# Mutational Analysis of a Nanobody Directed at Ribosomal Protein uS17

The target was the bacterial small ribosomal subunit protein uS17.

Target sequence: MPRKRLTGIVVSDKMDKTVVVAVEKLVQHPLYKKYVKRTKKYHAHDERNECKIGDVVEIEETRPLSKTKRWRVVRIIQRFEPERVVKEKEDIQEEIEAVEGKGGVES

Starting nanobody sequence, numbered consecutively along the chain: QVQLQESGGGLVQPGGSLRLSCAASGDTLSLIHMGWYRQSPGKQRELVATINSLGLPNHVYSVKGRFTISRENAKNAWYLQMNSLKPEDTGVYYCHAIDMYSRESWGQGTQVTVSS

A model of the two together, with the target as the first chain:
Amino acid sequence: MPRKRLTGIVVSDKMDKTVVVAVEKLVQHPLYKKYVKRTKKYHAHDERNECKIGDVVEIEETRPLSKTKRWRVVRIIQRFEPERVVKEKEDIQEEIEAVEGKGGVES
Amino acid sequence: QVQLQESGGGLVQPGGSLRLSCAASGDTLSLIHMGWYRQSPGKQRELVATINSLGLPNHVYSVKGRFTISRENAKNAWYLQMNSLKPEDTGVYYCHAIDMYSRESWGQGTQVTVSS
């Protein structure tokens, strides 16, 4: 059988080699016949811990890796922060240290 | 699938402002990720800013503090407010969307020219 693929947004990256992916689906309301969004969360394997909250990812169905982990991340379609080196926080910290070490003046 | 149409481009002096709009039509409920790219002559198309269906925006470092992406769900529209424009911001700006089926859609582009 072809392996099923889903697209979603990473909503948790706190676990080692595992991310939680929120997958939105359109479900037709049985009474109003309009489509509404429903969100389901999936645990997906992220072998290299590359996914971060906000990333748009594609996950693929696989053999069970645990009781709840039947999916793996197969690609990151769009990184939430494509220049994600912790530069913004680190740059701010470095700037504070430089000011304190130089008496509050930057050249 | 969706169709995307940009508007709001033009000629502006350095330090000026422009607001780009992207209007989506078609299967807009399927969208989970939206963004703006730009392409300068002779260069590859590059990401400028993104916003997802959770409402989380992001901007590349070169435009942080100057550009702001926003979303208006009721109108199926996204905006790029561009302030403090520089000549290096010159290029064709494309809106971009990704849906829940991993399908990408692109607008036709709008020209932004920042010149004295």

Nothing was assayed; all structures and effects on binding were predicted computationally.

## 1. Design S102->N

S102->N, in CDR3 of the binder, was predicted to disfavor binding relative to the starting nanobody, which served as the baseline. The serine had hydrogen-bonded to target T7 and E58, whereas the mutant could not be placed reliably on the target. The longer amide may have been unable to reproduce the geometry of the small hydroxyl group. Serine was retained.

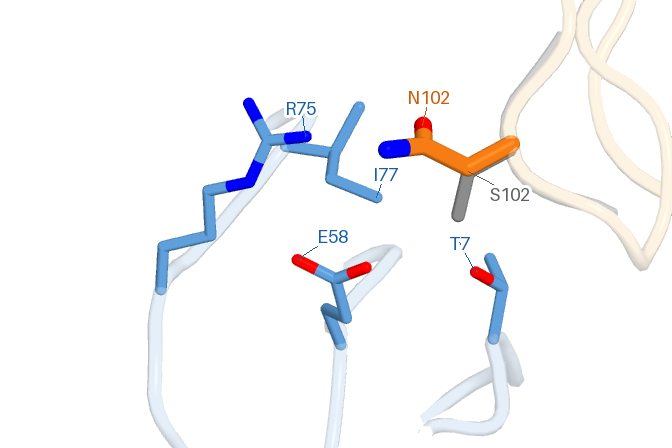
S102->N near target T7, E58, R75 and I77, with the old side chain in gray, the new one in orange and target residues in blue. Dashes in these pictures mark polar contacts in a single prediction; only those that persist from model to model count as bonds in the text.

## 2. Design Y101->F

For Y101->F in CDR3, the predicted effect on binding was negligible. Both rings only grazed target T7, suggesting that the tyrosine hydroxyl contributed little to the interface. Binder L29 lost its packing against target Y35 at no evident cost. The baseline was unchanged.

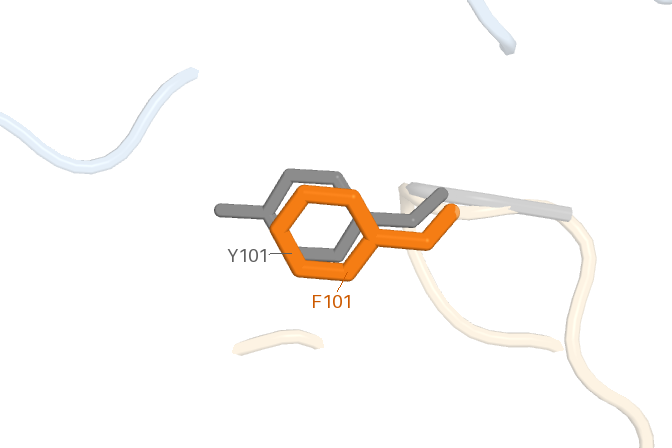
Y101->F, with no target residue near enough to be shown.

## 3. Design I32->M/S53->R

Our calculations indicated that I32->M/S53->R strongly disfavored complex formation. In the baseline, I32 of CDR1 packed against target T7, and S53 of CDR2 hydrogen-bonded to target E24. The double mutant had no dependable binding pose. Either longer side chain could have disturbed the fit, and this design alone could not separate their effects. Neither mutation was kept.

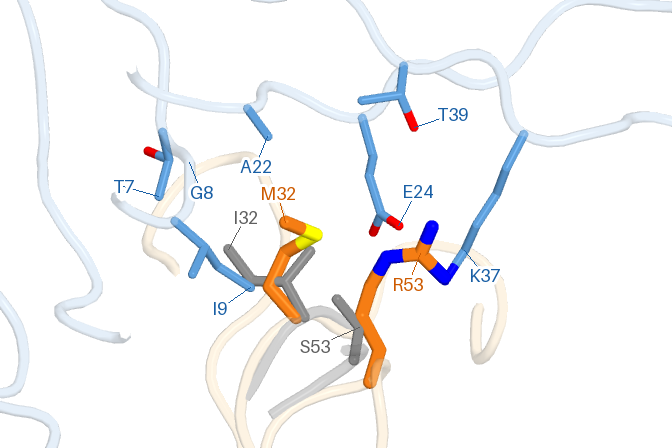
I32->M/S53->R superimposed on the baseline pose, with target T7, G8, I9, A22, E24, K37 and T39.

## 4. Design H33->Y

H33->Y, within CDR1, was predicted to have a neutral influence on binding. Histidine lay against target V56 and Q78, and tyrosine preserved this packing while also reaching target F80. The added aromatic contact apparently brought no net benefit, and histidine remained in the baseline.

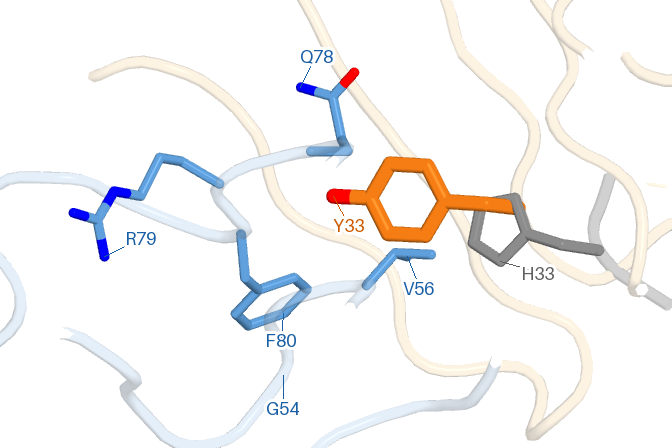
H33->Y with target G54, V56, Q78, R79 and F80.

## 5. Design S53->R

The computed effect of S53->R alone was strongly unfavorable. Where the binder's serine had hydrogen-bonded to target E24, arginine gave no reliable complex. Although arginine can pair with glutamate, the site probably lacked room for so long a side chain. This mutation was sufficient to explain the outcome of design 3, leaving the effect of I32->M unknown, and it was discarded.

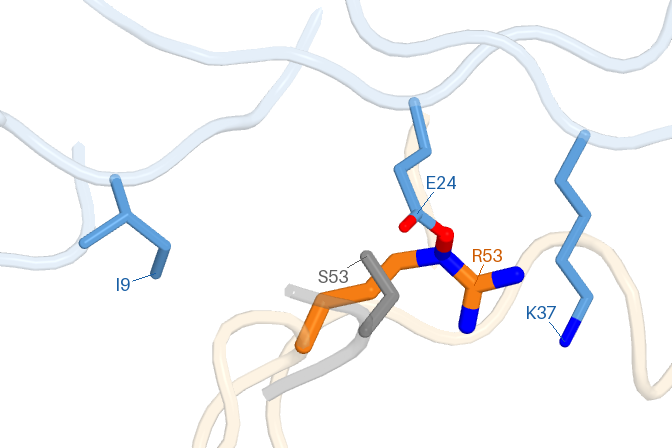
S53->R with target I9, E24 and K37.

## 6. Design L54->F

Our calculations indicated that L54->F in CDR2 favored complex formation. Leucine had packed only against target I9, whereas phenylalanine also covered target A22 and E24. These residues lie in strands, and the broad ring plausibly made better use of the nonpolar surface formed by isoleucine, alanine and the aliphatic part of glutamate. This design became the baseline.

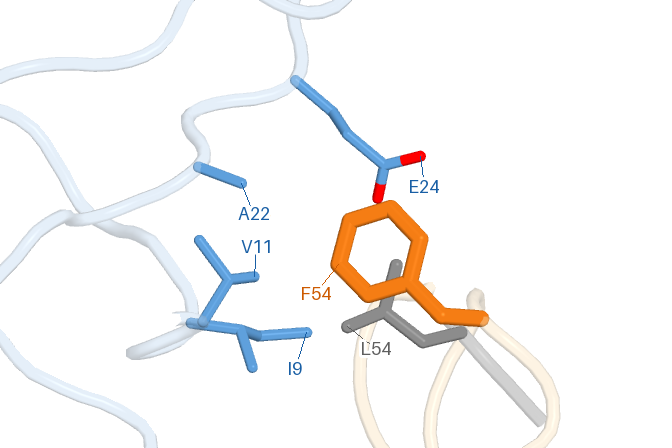
L54->F with target I9, V11, A22 and E24.

## 7. Design D99->P

D99->P, within CDR3, was predicted to disfavor binding strongly. The aspartate had made only marginal contact with target T7, yet the mutant could not be positioned with confidence. Proline restricts the backbone and removes its amide hydrogen, so it may have distorted the loop that presents the neighboring binder residues I98 and M100. Aspartate was retained.

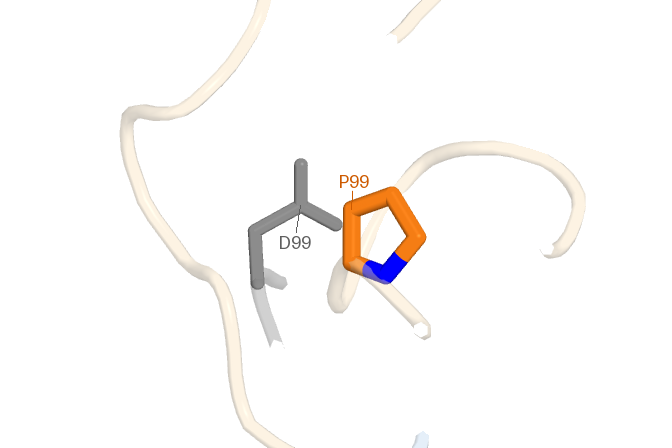
D99->P, with no target residue close enough to appear.

## 8. Design F54->L/I98->R

For F54->L/I98->R, the prediction was strongly unfavorable. Binder F54 had covered target I9, A22 and E24, and I98 in CDR3 had rested against target Q78; the mutant yielded no trustworthy pose. Restoring leucine presumably surrendered the gain of design 6, but the starting nanobody had formed a modelled complex with that residue. The loss of the pose therefore pointed to I98->R, which put a long, charged side chain at a packing position. The baseline was kept.

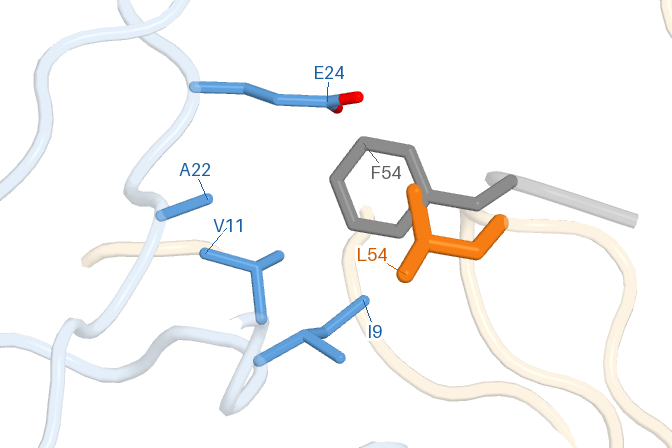
The F54->L mutation with target I9, V11, A22 and E24.

## 9. Design S30->I/Y101->F

Our calculations indicated that S30->I/Y101->F disfavored complex formation. In CDR1, S30 had only brushed target L26, while isoleucine packed against target E24, K25 and L26. However, binder L29 lost its packing on target L26, and binder L29 and L31 lost their backbone hydrogen bonds to target K37. Binder residue 101 stayed peripheral.

Since Y101->F had been neutral on the earlier baseline, S30->I was the likelier cause, perhaps gaining its contacts by displacing the surrounding loop. Neither mutation was carried forward.

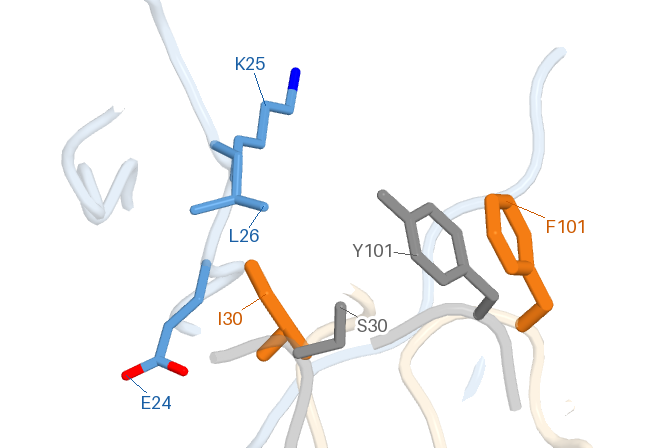
S30->I/Y101->F with target E24, K25 and L26.

## 10. Design L29->F

L29->F, in CDR1 of the binder, was expected from the calculations to disfavor binding. Like leucine, phenylalanine packed against target L26, but the backbone hydrogen bond to target K37 disappeared. Framework residue L47 also lost contact with target P82. Accommodating the rigid ring may have moved the backbone away from its partner, and leucine was retained.

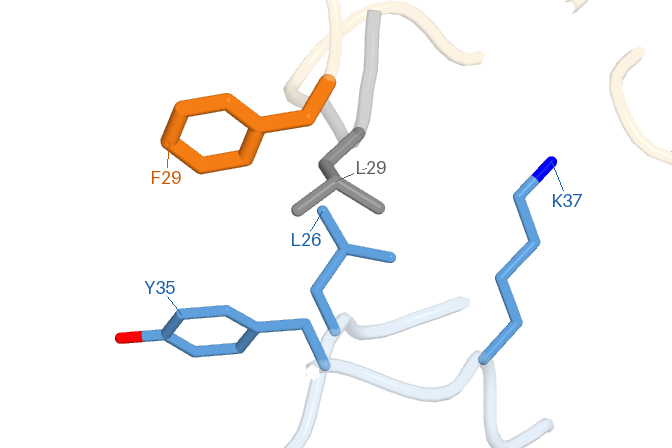
L29->F with target L26, Y35 and K37.

## 11. Design F54->V

The modelled effect of F54->V in CDR2 was unfavorable. Valine scarcely reached target E24, whereas the ring had spanned target I9, A22 and E24. The binder also shifted, losing the packing of its L47 against target P82 and the hydrogen bond from its N58 to the backbone of target F80. Together with the leucine comparison, this suggested that the patch needed a large side chain. Phenylalanine stayed.

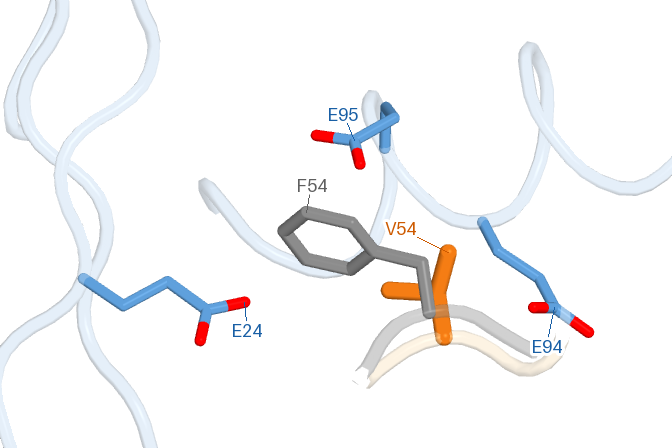
F54->V with target E24, E94 and E95, the baseline binder being superimposed on the new pose.

## 12. Design H33->N

Our calculations indicated that H33->N in CDR1 favored complex formation. Asparagine maintained the contact with target V56 and replaced histidine's packing against target Q78 with a hydrogen bond. Elsewhere, binder I32 gained packing against target T7, binder S102 formed a backbone hydrogen bond to the same threonine, and binder E104 met target I77. Binder L56 lost contact with target F80.

Given that the larger tyrosine had been neutral, the compact amide may have helped by letting CDR1 and CDR3 settle against the target strands. This design, which also carried L54->F, became the baseline.

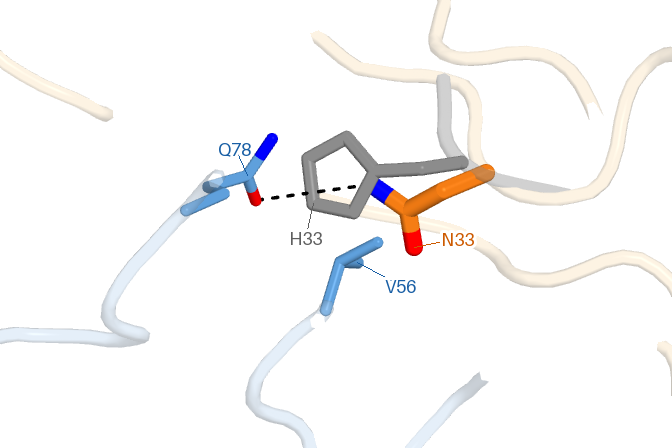
H33->N with target V56 and Q78.

## 13. Design L56->M/P57->A

L56->M/P57->A, within CDR2, was predicted to favor binding strongly. Neither original residue had a persistent target contact in the baseline. Methionine packed against target I53 and F80, while alanine lightly touched the latter. Binder T50 gained a hydrogen bond to target Q78 as binder N33 lost its own, and framework Y61 regained a backbone hydrogen bond to target E83.

The flexible methionine plausibly reached a hydrophobic patch on the target loops, and removing proline may have relaxed the binder backbone. Their contributions were not separated, and both mutations entered the baseline.

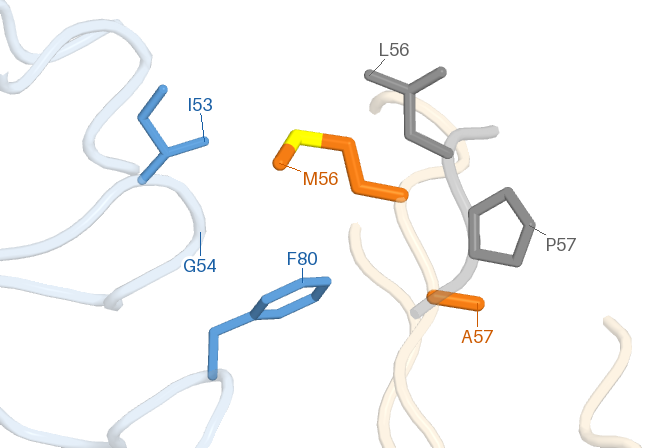
L56->M/P57->A with target I53, G54 and F80.

## 14. Design L29->G

For L29->G in CDR1, the computed outcome was unfavorable. Leucine had packed against target L26 and made a backbone hydrogen bond to target K37, but glycine only skimmed those residues. Binder I32 also lost its packing against target E24. Removing the side chain probably both deprived the loop of a hydrophobic anchor and increased its mobility. The mutation was not adopted.

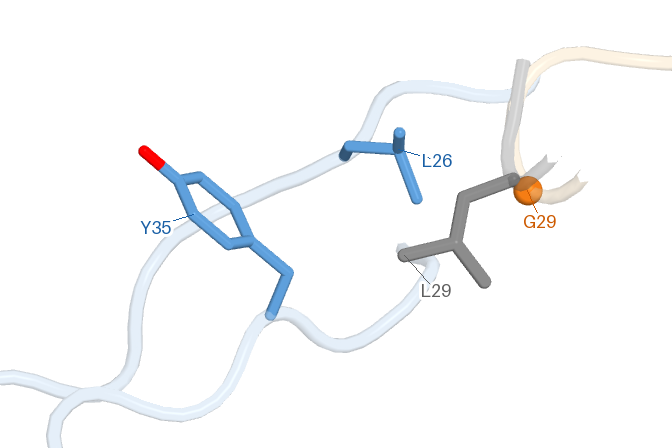
L29->G with target L26 and Y35.

## 15. Design L29->M

Our calculations indicated that L29->M was neutral toward complex formation. Methionine preserved the packing on target L26 and the backbone hydrogen bond to target K37, and additionally reached target Y35. Set beside glycine and phenylalanine, this suggested that a medium-sized, nonaromatic hydrophobic residue held CDR1 in place, with the extra contact adding little. The baseline kept leucine.

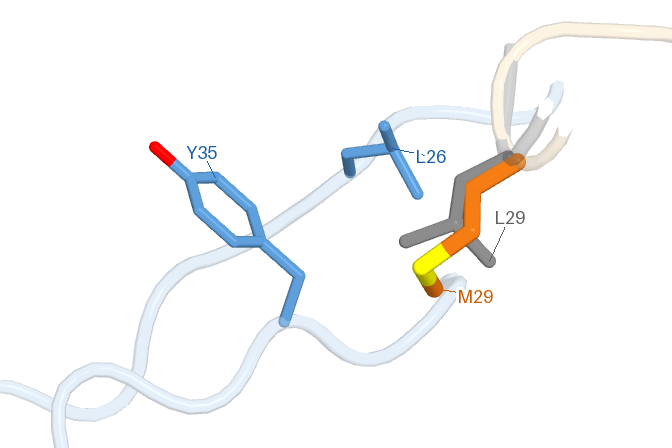
L29->M with target L26 and Y35.

## 16. Design I98->L

I98->L, in CDR3 of the binder, was predicted to disfavor binding. Leucine retained isoleucine's contacts with target V56 and I77 but not with target Q78. Binder T50 lost its hydrogen bond to target Q78 and its packing on target F80, and binder I32 lost its packing on target E24. New contacts from binder L29 to target Y35 and from binder M56 to target G54 did not compensate. The site appeared to prefer the β-branched shape of isoleucine, which was retained.

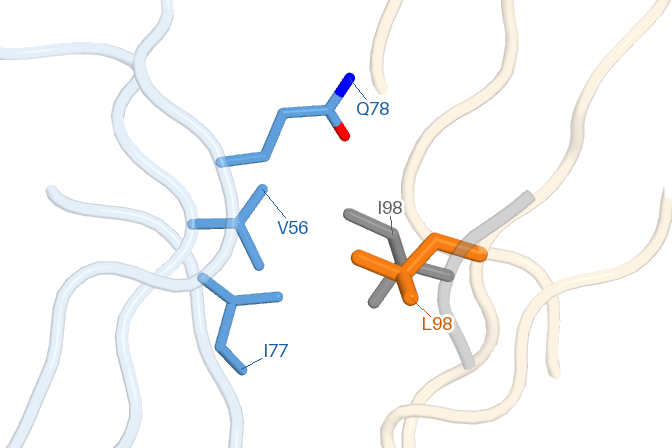
I98->L with target V56, I77 and Q78.

## 17. Design D99->H

The predicted effect of D99->H in CDR3 was unfavorable. Both residues only grazed target T7, so their direct contacts did not explain the result. Binder E104 lost its packing against target I77, while framework L47 gained contact with target Q78. As with proline, an indirect effect on loop conformation was possible. The baseline was unchanged.

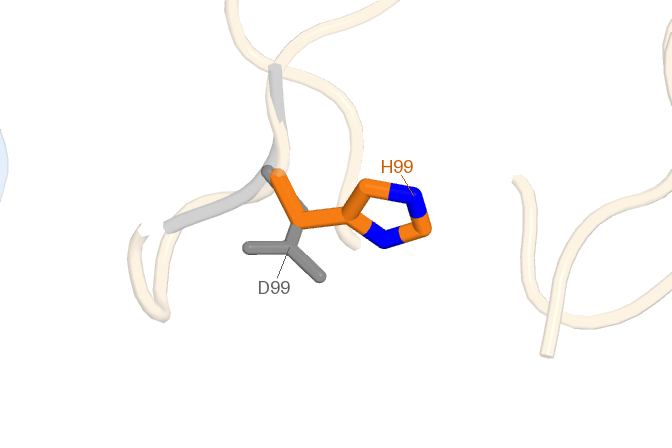
D99->H, with no target residue within drawing distance.

## 18. Design S102->N

Our calculations indicated that S102->N, now introduced into the baseline from design 13, disfavored complex formation. Serine had hydrogen-bonded to target T7 through both its side chain and its backbone, whereas asparagine lay against target I77 instead. Binder M100 lost its backbone hydrogen bond to target T7, and binder E104 its contact with target I77. Consistent with design 1, the small hydroxyl seemed to hold CDR3 in register with the target strand. Serine was kept.

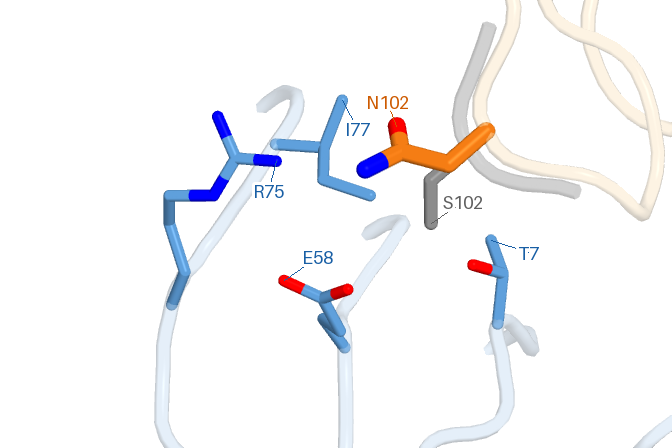
S102->N with target T7, E58, R75 and I77.

## 19. Design I32->L

I32->L, within CDR1, was predicted to disfavor binding. Both isomers packed against target T7 and E24, and the differences lay elsewhere: binder T50 lost its hydrogen bond to target Q78, and binder F54 its packing on target T39. Moving the branch point of the side chain may have altered how the adjacent CDR2 met the target. Isoleucine was retained.

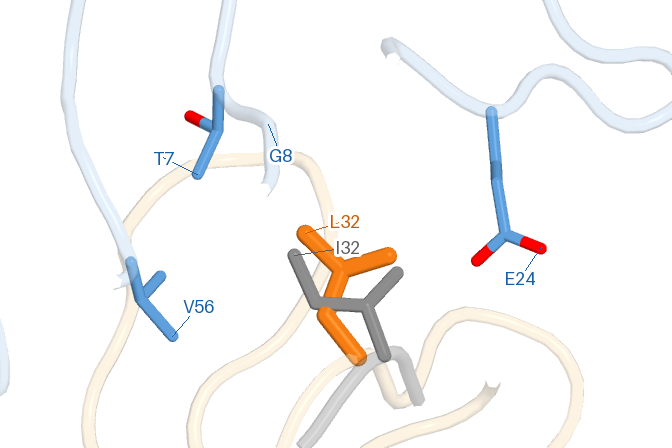
I32->L with target T7, G8, E24 and V56.

## The final design and the preferences of uS17

The best design overall was design 13, which carried H33->N/L54->F/L56->M/P57->A. It had a confidently modelled interface and was predicted to bind far better than the starting nanobody.

Final sequence: QVQLQESGGGLVQPGGSLRLSCAASGDTLSLINMGWYRQSPGKQRELVATINSFGMANHVYSVKGRFTISRENAKNAWYLQMNSLKPEDTGVYYCHAIDMYSRESWGQGTQVTVSS

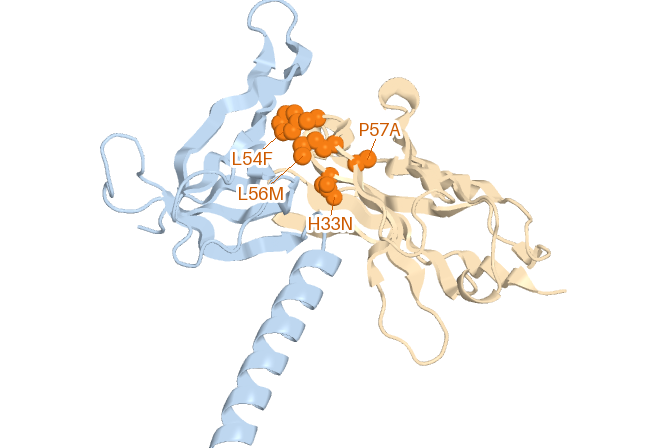
The final complex, with the target in pale blue, the binder in pale orange and the side chains that differ from the start as orange spheres.

The predictions favored hydrophobic coverage by CDR2. Binder position 54 did best with an aromatic ring over target I9, A22, E24 and T39, and less well with leucine or valine. Methionine at binder position 56, against target I53 and F80, was favored in combination with alanine at 57. Elsewhere, shape appeared to matter as much as hydrophobicity. Isoleucine was preferred to leucine at binder position 32, against target T7 and E24, and at 98, against target V56, I77 and Q78. Binder position 29 accepted leucine or methionine beside target L26.

At the polar sites, the predictions favored small side chains: binder S53 facing target E24, binder S102 facing target T7, and binder N33 beside target V56. The final model also held hydrogen bonds from binder Y37, T50 and H96 to target Q78 and from binder N58 to the backbone of target F80, although these positions were never varied.

The predictions argued against arginine at binder position 53 and probably 98, asparagine at 102, glycine or phenylalanine at 29, and proline or histidine in place of D99. They also disfavored added bulk in CDR1 when it came at the expense of that loop's backbone hydrogen bonds to target K37.